Mutating a minibinder against a Haliotis tryparedoxin-like protein

The starting design was a 72-residue minibinder that rested its first and third helices against a tryparedoxin-like protein from Haliotis. Every structure here was predicted, and every binding outcome was inferred from those predictions without measurement.

Target sequence: MNSVVELLGDSLVDGNGQKVDPVSLTKERTVVGLYFGAQWCPPCRQFTKQLLAFFNHMASSKQDVALQLVYLSSDEEKEDFDEYFSTMPWLAVDFEHREVEARVSKHFNIVGLPTLILIDGATGDIITERGTSLIREDPEGERFPWRNDSE

Starting binder: SLYKYYVRIGGNPESVEAFEEFYKEYNSKEAIEEVFWKAHELRELLRDGKASEEEVVRRFKEFLEELKKKYQ

Helix 1 lay against target loops carrying Trp40, Glu76 and Leu113. Helix 3 covered the target's Pro42, Pro43 and Pro114, then reached a polar patch running from Arg130 to Glu137.

Round 1 changed the binder's tyrosine 6 to tryptophan and glutamate 33 to proline. Tyr6 had touched target Trp40, Cys41 and Leu113, and Glu33 target Pro42. The pair is expected to hurt binding. No reliable complex emerged, perhaps because tryptophan crowded the loops or proline disturbed helix 3.

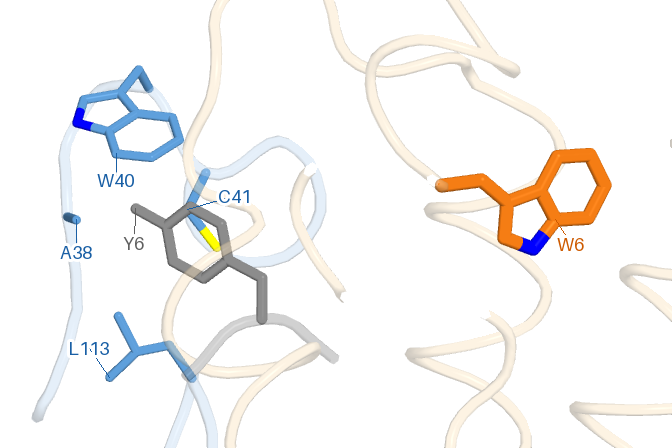
Tyrosine 6 to tryptophan, overlaid on the earlier pose, with the old side chain gray, the new one orange and target Trp40, Cys41 and Leu113 blue. Only one of the repeated predictions is pictured each time, with dashes for its possible hydrogen bonds; the description keeps to bonds found in a majority of the models.

Round 2, again from the start, took tyrosine 3 to phenylalanine and tyrosine 6 to histidine. Tyr3 had only grazed target Trp40, against which Tyr6 packed. Predicted binding was about the same, and neither mutation was kept. Phe3 made no lasting contact, His6 held target Trp40 and Cys41 but lost Leu113, and binder Asp48 stopped packing against target Arg130. Those lost contacts seemed dispensable.

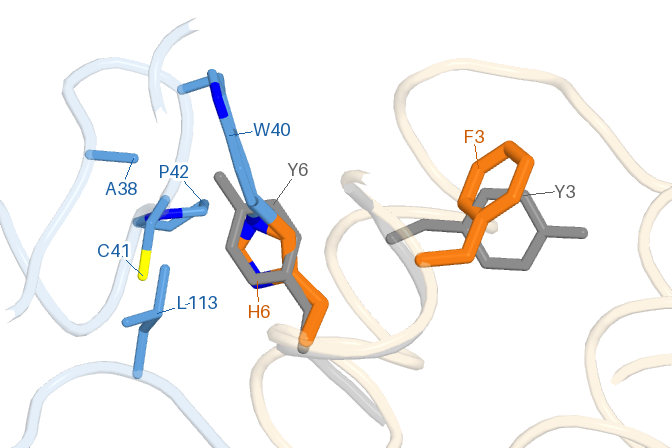
Tyrosine 6 to histidine and tyrosine 3 to phenylalanine, with target Trp40, Cys41 and Leu113.

In round 3, glutamate 33 went to aspartate and tryptophan 37 to glutamate. Both had touched target Pro42, and Trp37 also covered Pro43 and Gln46. This is expected to hurt. The binder's placement became uncertain, plausibly because a carboxylate is a poor cover for nonpolar proline rings.

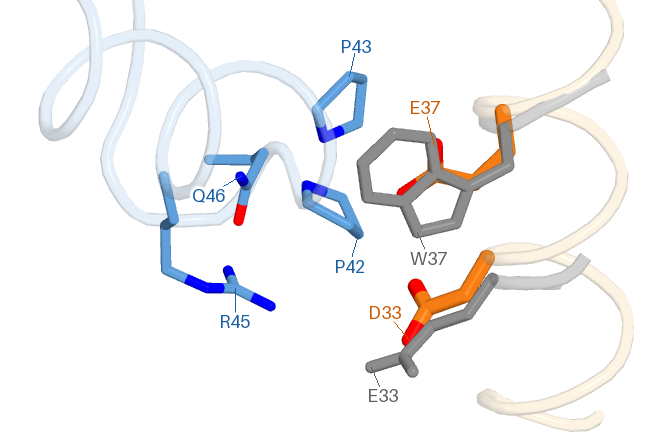
Tryptophan 37 to glutamate and glutamate 33 to aspartate, with target Pro42, Pro43 and Gln46.

Round 4 mutated glutamate 44 to tyrosine and aspartate 48 to asparagine. Glu44 had hydrogen-bonded to target Thr132 and formed a salt bridge with Arg136; Asp48 did likewise with target Ser133 and Arg130. Replacing them is expected to hurt. No dependable pose remained, possibly because both arginines lost their acidic partners.

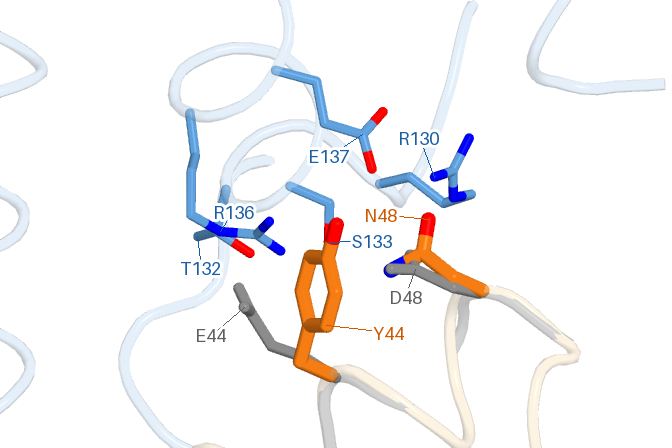
Aspartate 48 to asparagine and glutamate 44 to tyrosine, overlaid on the earlier pose near target Arg130 and Arg136.

Round 5 combined tyrosine 6 to tryptophan with histidine 40 to tryptophan. Tyr6 had adjoined target Trp40, while binder His40 rested on target Pro43 and Pro114. The combination is expected to hurt. Docking was unresolved, and two bulky indoles may have been too much to accommodate.

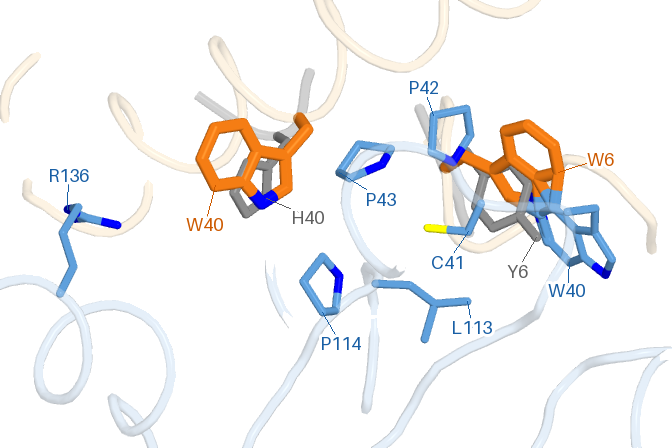
Tyrosine 6 and histidine 40 to tryptophan, with target Trp40, Pro43 and Pro114.

Round 6 changed tyrosine 5 to phenylalanine and histidine 40 to valine. Tyr5 had met target Leu113 through packing and a backbone hydrogen bond, and His40 faced the prolines. These mutations are expected to hurt, and they left no trustworthy pose. Short, branched valine may have reached poorly or weakened the helix, though its effect was not isolated.

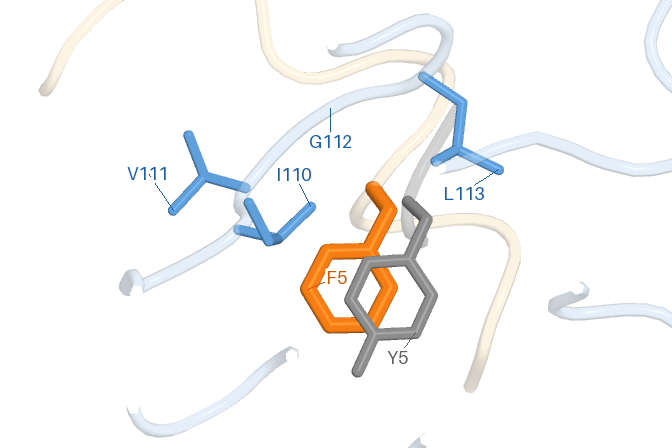
Tyrosine 5 to phenylalanine, beside target Val111, Gly112 and Leu113.

Round 7 took glutamate 33 to alanine, beside target Pro42, and glutamate 44 to alanine, beside target Thr132 and Arg136. The trimming is expected to hurt. The complex became uncertain, perhaps because a methyl group cannot replace Glu44's polar bonds.

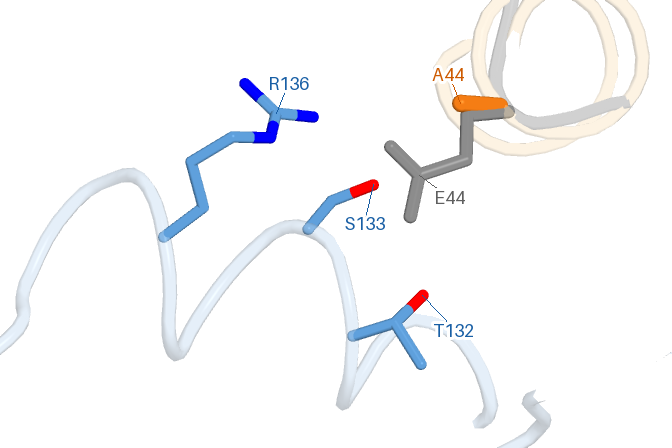
Glutamate 44 to alanine, overlaid on the earlier pose near target Thr132 and Arg136.

Round 8 paired serine 1 to glutamine with aspartate 48 to leucine. Ser1, at the binder's tip, had brushed target Glu76, and Asp48 bridged to target Arg130. Binding is expected to suffer. No clear placement was found; leucine probably suited the charged patch poorly.

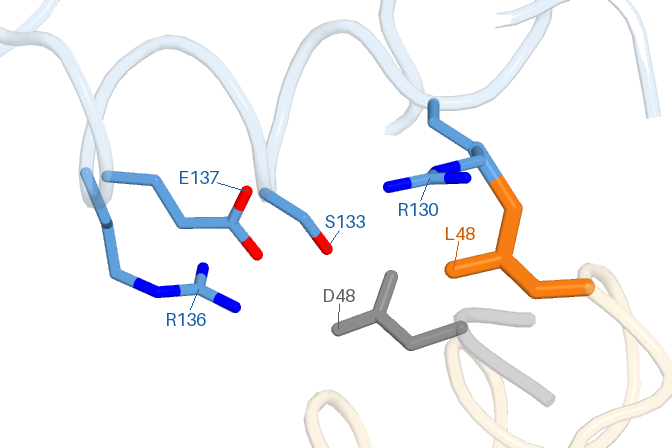
Aspartate 48 to leucine, with target Arg130, Ser133 and Glu137.

In round 9, tryptophan 37 went to glutamate and arginine 47 to glutamine. Trp37 had covered target Pro42 and Pro43, and Arg47 leaned on target Arg130. The pair is expected to hurt. The pose was unreliable, as in round 3, casting suspicion on the shared loss of the aromatic ring.

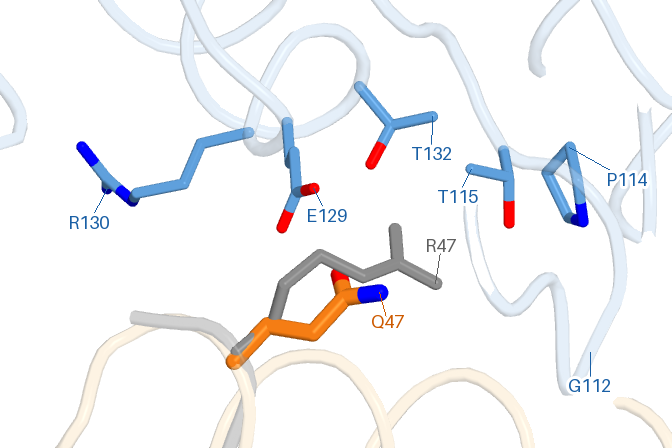
Arginine 47 to glutamine, with target Pro114, Arg130 and Thr132.

Round 10 changed leucine 2 to valine and aspartate 48 to asparagine. Leu2 had touched target Trp40 and Glu76, and Asp48 target Arg130 and Ser133. This is expected to hurt. Either shorter reach or lost charge could explain the lack of a settled pose.

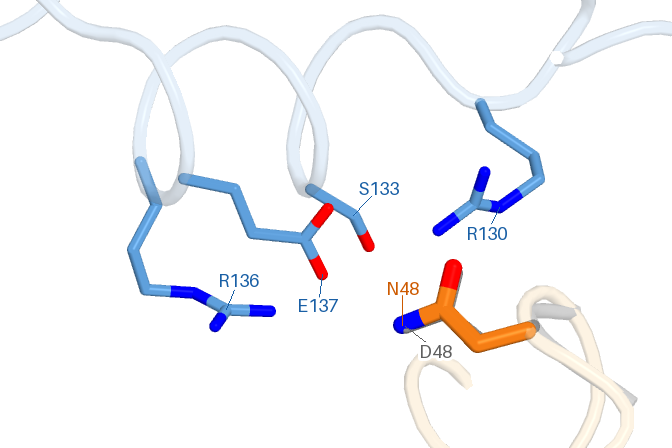
Aspartate 48 to asparagine, overlaid on the earlier pose near target Arg130 and Ser133.

Round 11 mutated tyrosine 6 to arginine and phenylalanine 36 to tyrosine. Tyr6 had lain against target Trp40, Cys41 and Leu113, while Phe36 skimmed target Pro42 and Pro43. Together they are expected to hurt. Placement was doubtful, possibly because both added polarity at a largely nonpolar surface.

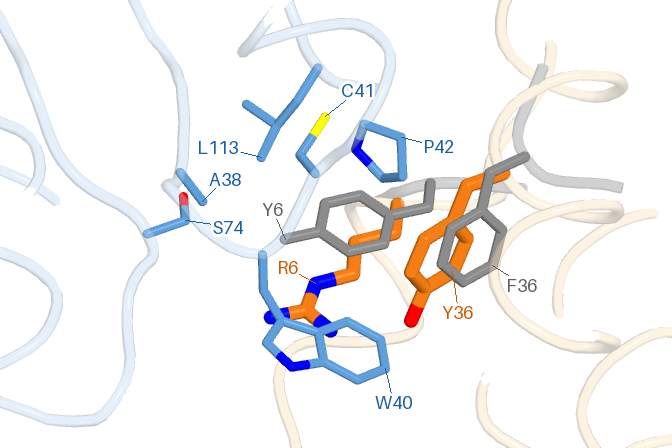
Tyrosine 6 to arginine and phenylalanine 36 to tyrosine, with target Trp40, Pro42 and Leu113.

Round 12 took serine 1 to alanine, near target Glu76, and aspartate 48 to glutamate, at the bridge to target Arg130. The changes are expected to hurt. No convincing complex formed despite the retained charge, so side-chain length may matter at position 48.

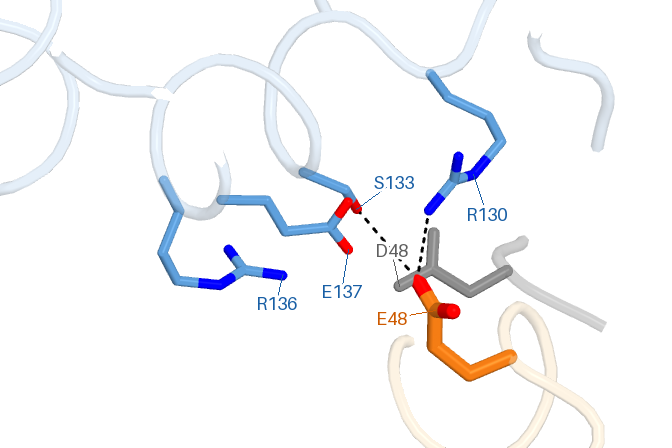
Aspartate 48 to glutamate, with target Arg130, Ser133 and Glu137.

Round 13 changed glutamate 33 to asparagine and glutamate 44 to asparagine. The first had touched target Pro42, the second target Thr132 and Arg136. The amides are expected to hurt. Docking was uncertain, suggesting that hydrogen-bonding ability could not replace the glutamates' charge or reach.

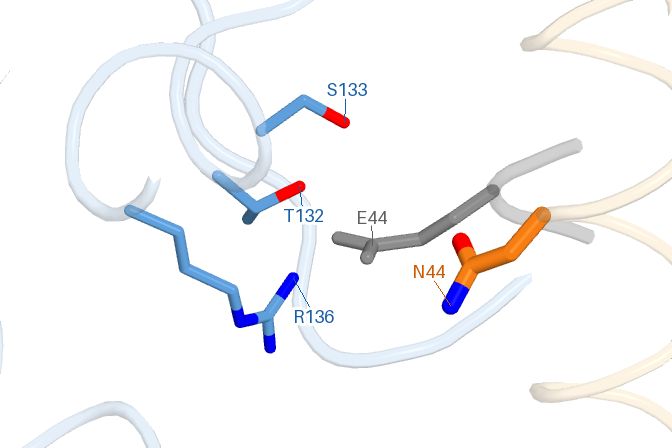
Glutamate 44 to asparagine, with target Thr132, Ser133 and Arg136.

In round 14, arginine 8 went to glutamate and glutamate 44 to proline. Arg8 had rested on target Val111, and Glu44 paired with target Arg136. This is expected to hurt, so the starting design remained the running best. No firm pose emerged; proline removed an acid and probably strained helix 3.

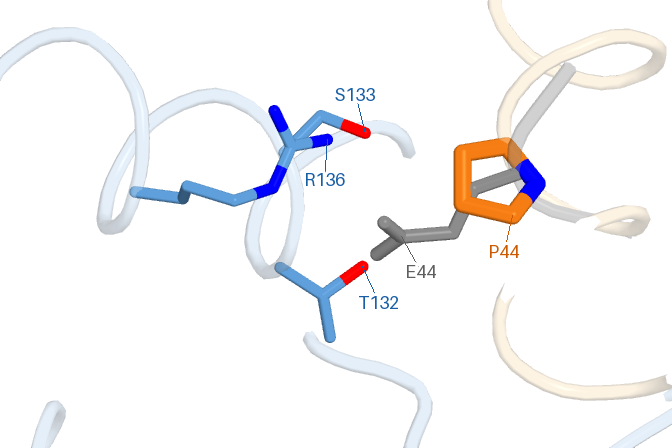
Glutamate 44 to proline, overlaid on the earlier pose near target Thr132 and Arg136.

Round 15 mutated lysine 4 to arginine and histidine 40 to phenylalanine. Lys4 had lacked a stable contact, and His40 touched target Pro43 and Pro114. The pair is expected to help greatly, and it became the running best. Arg4 formed a salt bridge with target Glu76, while Phe40 covered the same prolines with a more hydrophobic ring. Either could explain the gain.

The binder also shifted. Its Tyr5 lost the backbone bond to target Leu113 but gained packing against Trp40 and Glu76 and a hydrogen bond to the latter. Binder Tyr6 left target Trp40 and Leu113.

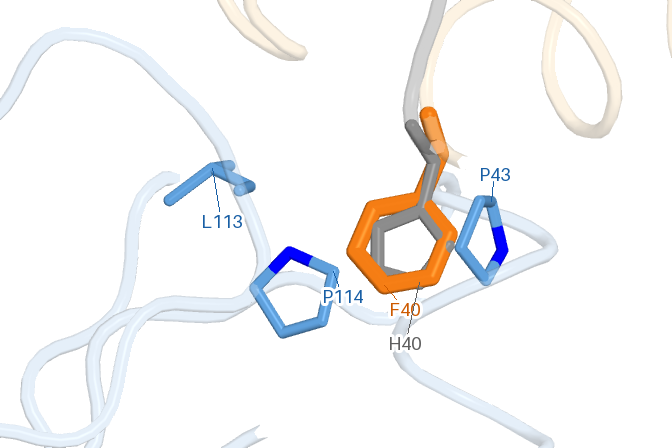
Histidine 40 to phenylalanine, with target Pro43, Leu113 and Pro114.

Round 16 changed arginine 8 to glutamate and arginine 47 to alanine. In the shifted pose, Arg8 had touched target Trp40 and bonded to Ser74, Glu101 and the Leu113 backbone. Arg47 lay against target Arg130 and hydrogen-bonded to Thr132 and Ser133. The mutations are expected to hurt badly and were dropped. The binder had no reliable position, perhaps because Glu8 repelled target Glu101 and Ala47 offered no side-chain hydrogen bonds.

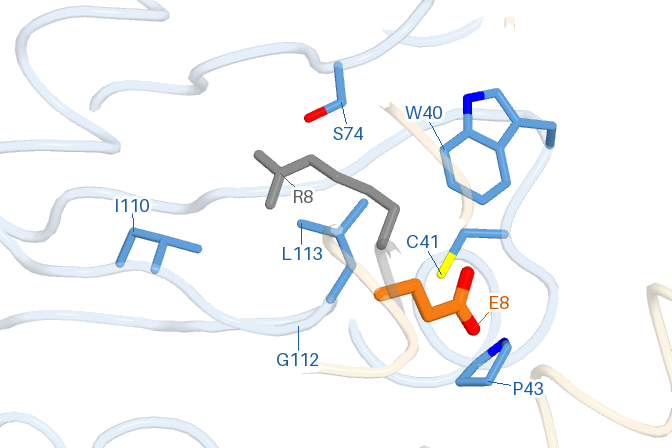
Arginine 8 to glutamate, with target Trp40, Ser74 and Leu113.

Round 17 took phenylalanine 40 to tyrosine and arginine 43 to isoleucine. Phe40 had covered target Pro43 and Pro114, and binder Arg43 hydrogen-bonded to the target backbone at Gly112 and Pro114. Little change in binding is expected, and the running best stood. Tyr40 kept both prolines, and Ile43 still touched Gly112. As the pose moved, binder Arg4 and Tyr5 lost target Glu76, but Tyr6 gained target Trp40 and Cys41, and Arg47 bonded to the Pro114 backbone. Gains and losses may have cancelled.

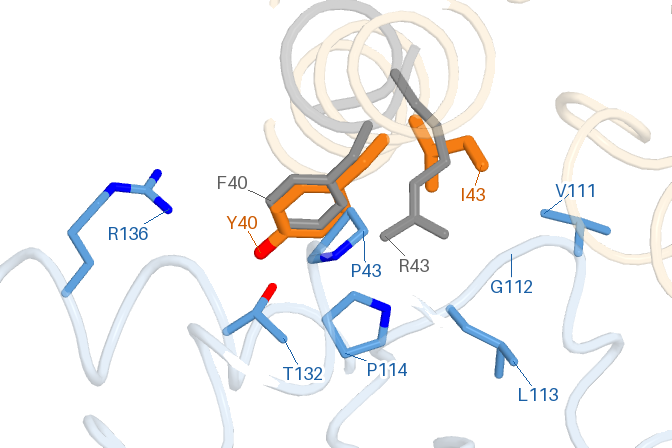
Phenylalanine 40 to tyrosine and arginine 43 to isoleucine, with target Pro43, Gly112 and Pro114.

Round 18 changed tryptophan 37 to phenylalanine and arginine 47 to glutamine. Trp37 had covered target Pro42, Pro43 and Gln46, while Arg47 bonded to target Thr132 and Ser133, close to positively charged Arg130. These mutations are expected to help greatly, and both were kept. Phe37 held the same partners, and Gln47 merely brushed target Val111. Binder Glu44 gained a hydrogen bond to the target's Ser133 backbone and Asp48 packed against target Arg130, although Tyr5 lost target Glu76. Relief of repulsion between the arginines, or a neater fit of the smaller ring, may have been responsible.

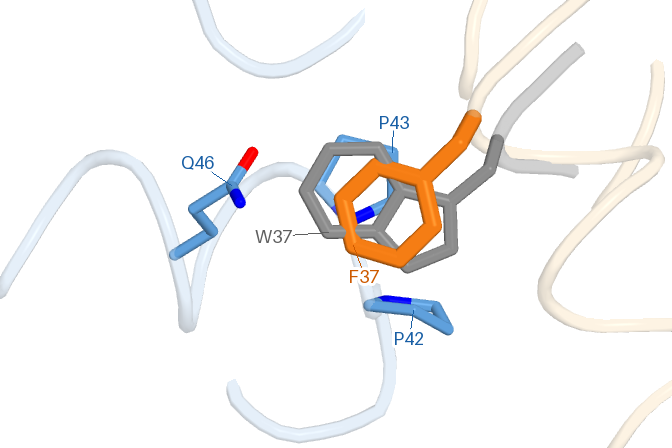
Tryptophan 37 to phenylalanine, with target Pro42, Pro43 and Gln46.

The best design overall carried Arg4, Phe37, Phe40 and Gln47. It had a confidently modelled interface and was predicted to bind far better than the start.

Final binder: SLYRYYVRIGGNPESVEAFEEFYKEYNSKEAIEEVFFKAFELRELLQDGKASEEEVVRRFKEFLEELKKKYQ

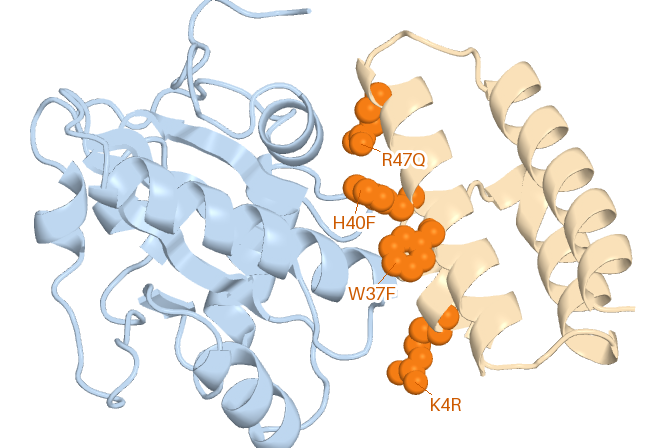
The final complex, with the target pale blue, the binder pale orange and the mutated side chains as orange spheres.

The predictions favor aromatic cover for target Pro42, Pro43 and Pro114, supplied by phenylalanines at binder positions 36, 37 and 40, with tyrosine apparently tolerated at 40. On helix 1, they favor Arg4 opposite target Glu76, and Tyr5, Arg8 and Ile9 around target Trp40, with Arg8 also bonding to target Ser74 and the Leu113 backbone. Binder Arg43 bonded to the target backbone too, but seemed replaceable.

They also favor acids facing the target's arginines: binder Glu33 with Arg45, Glu44 with Arg136 and Asp48 with Arg130. Nearby, the best design had neutral Gln47, and its Lys50 paired with target Glu137. Because mutations came in pairs, individual preferences remain inferences. With that limit, the predictions argue against replacing Glu44 or Asp48, placing acids at 8 or 37, putting tryptophan at 6 or 40, and introducing proline into helix 3.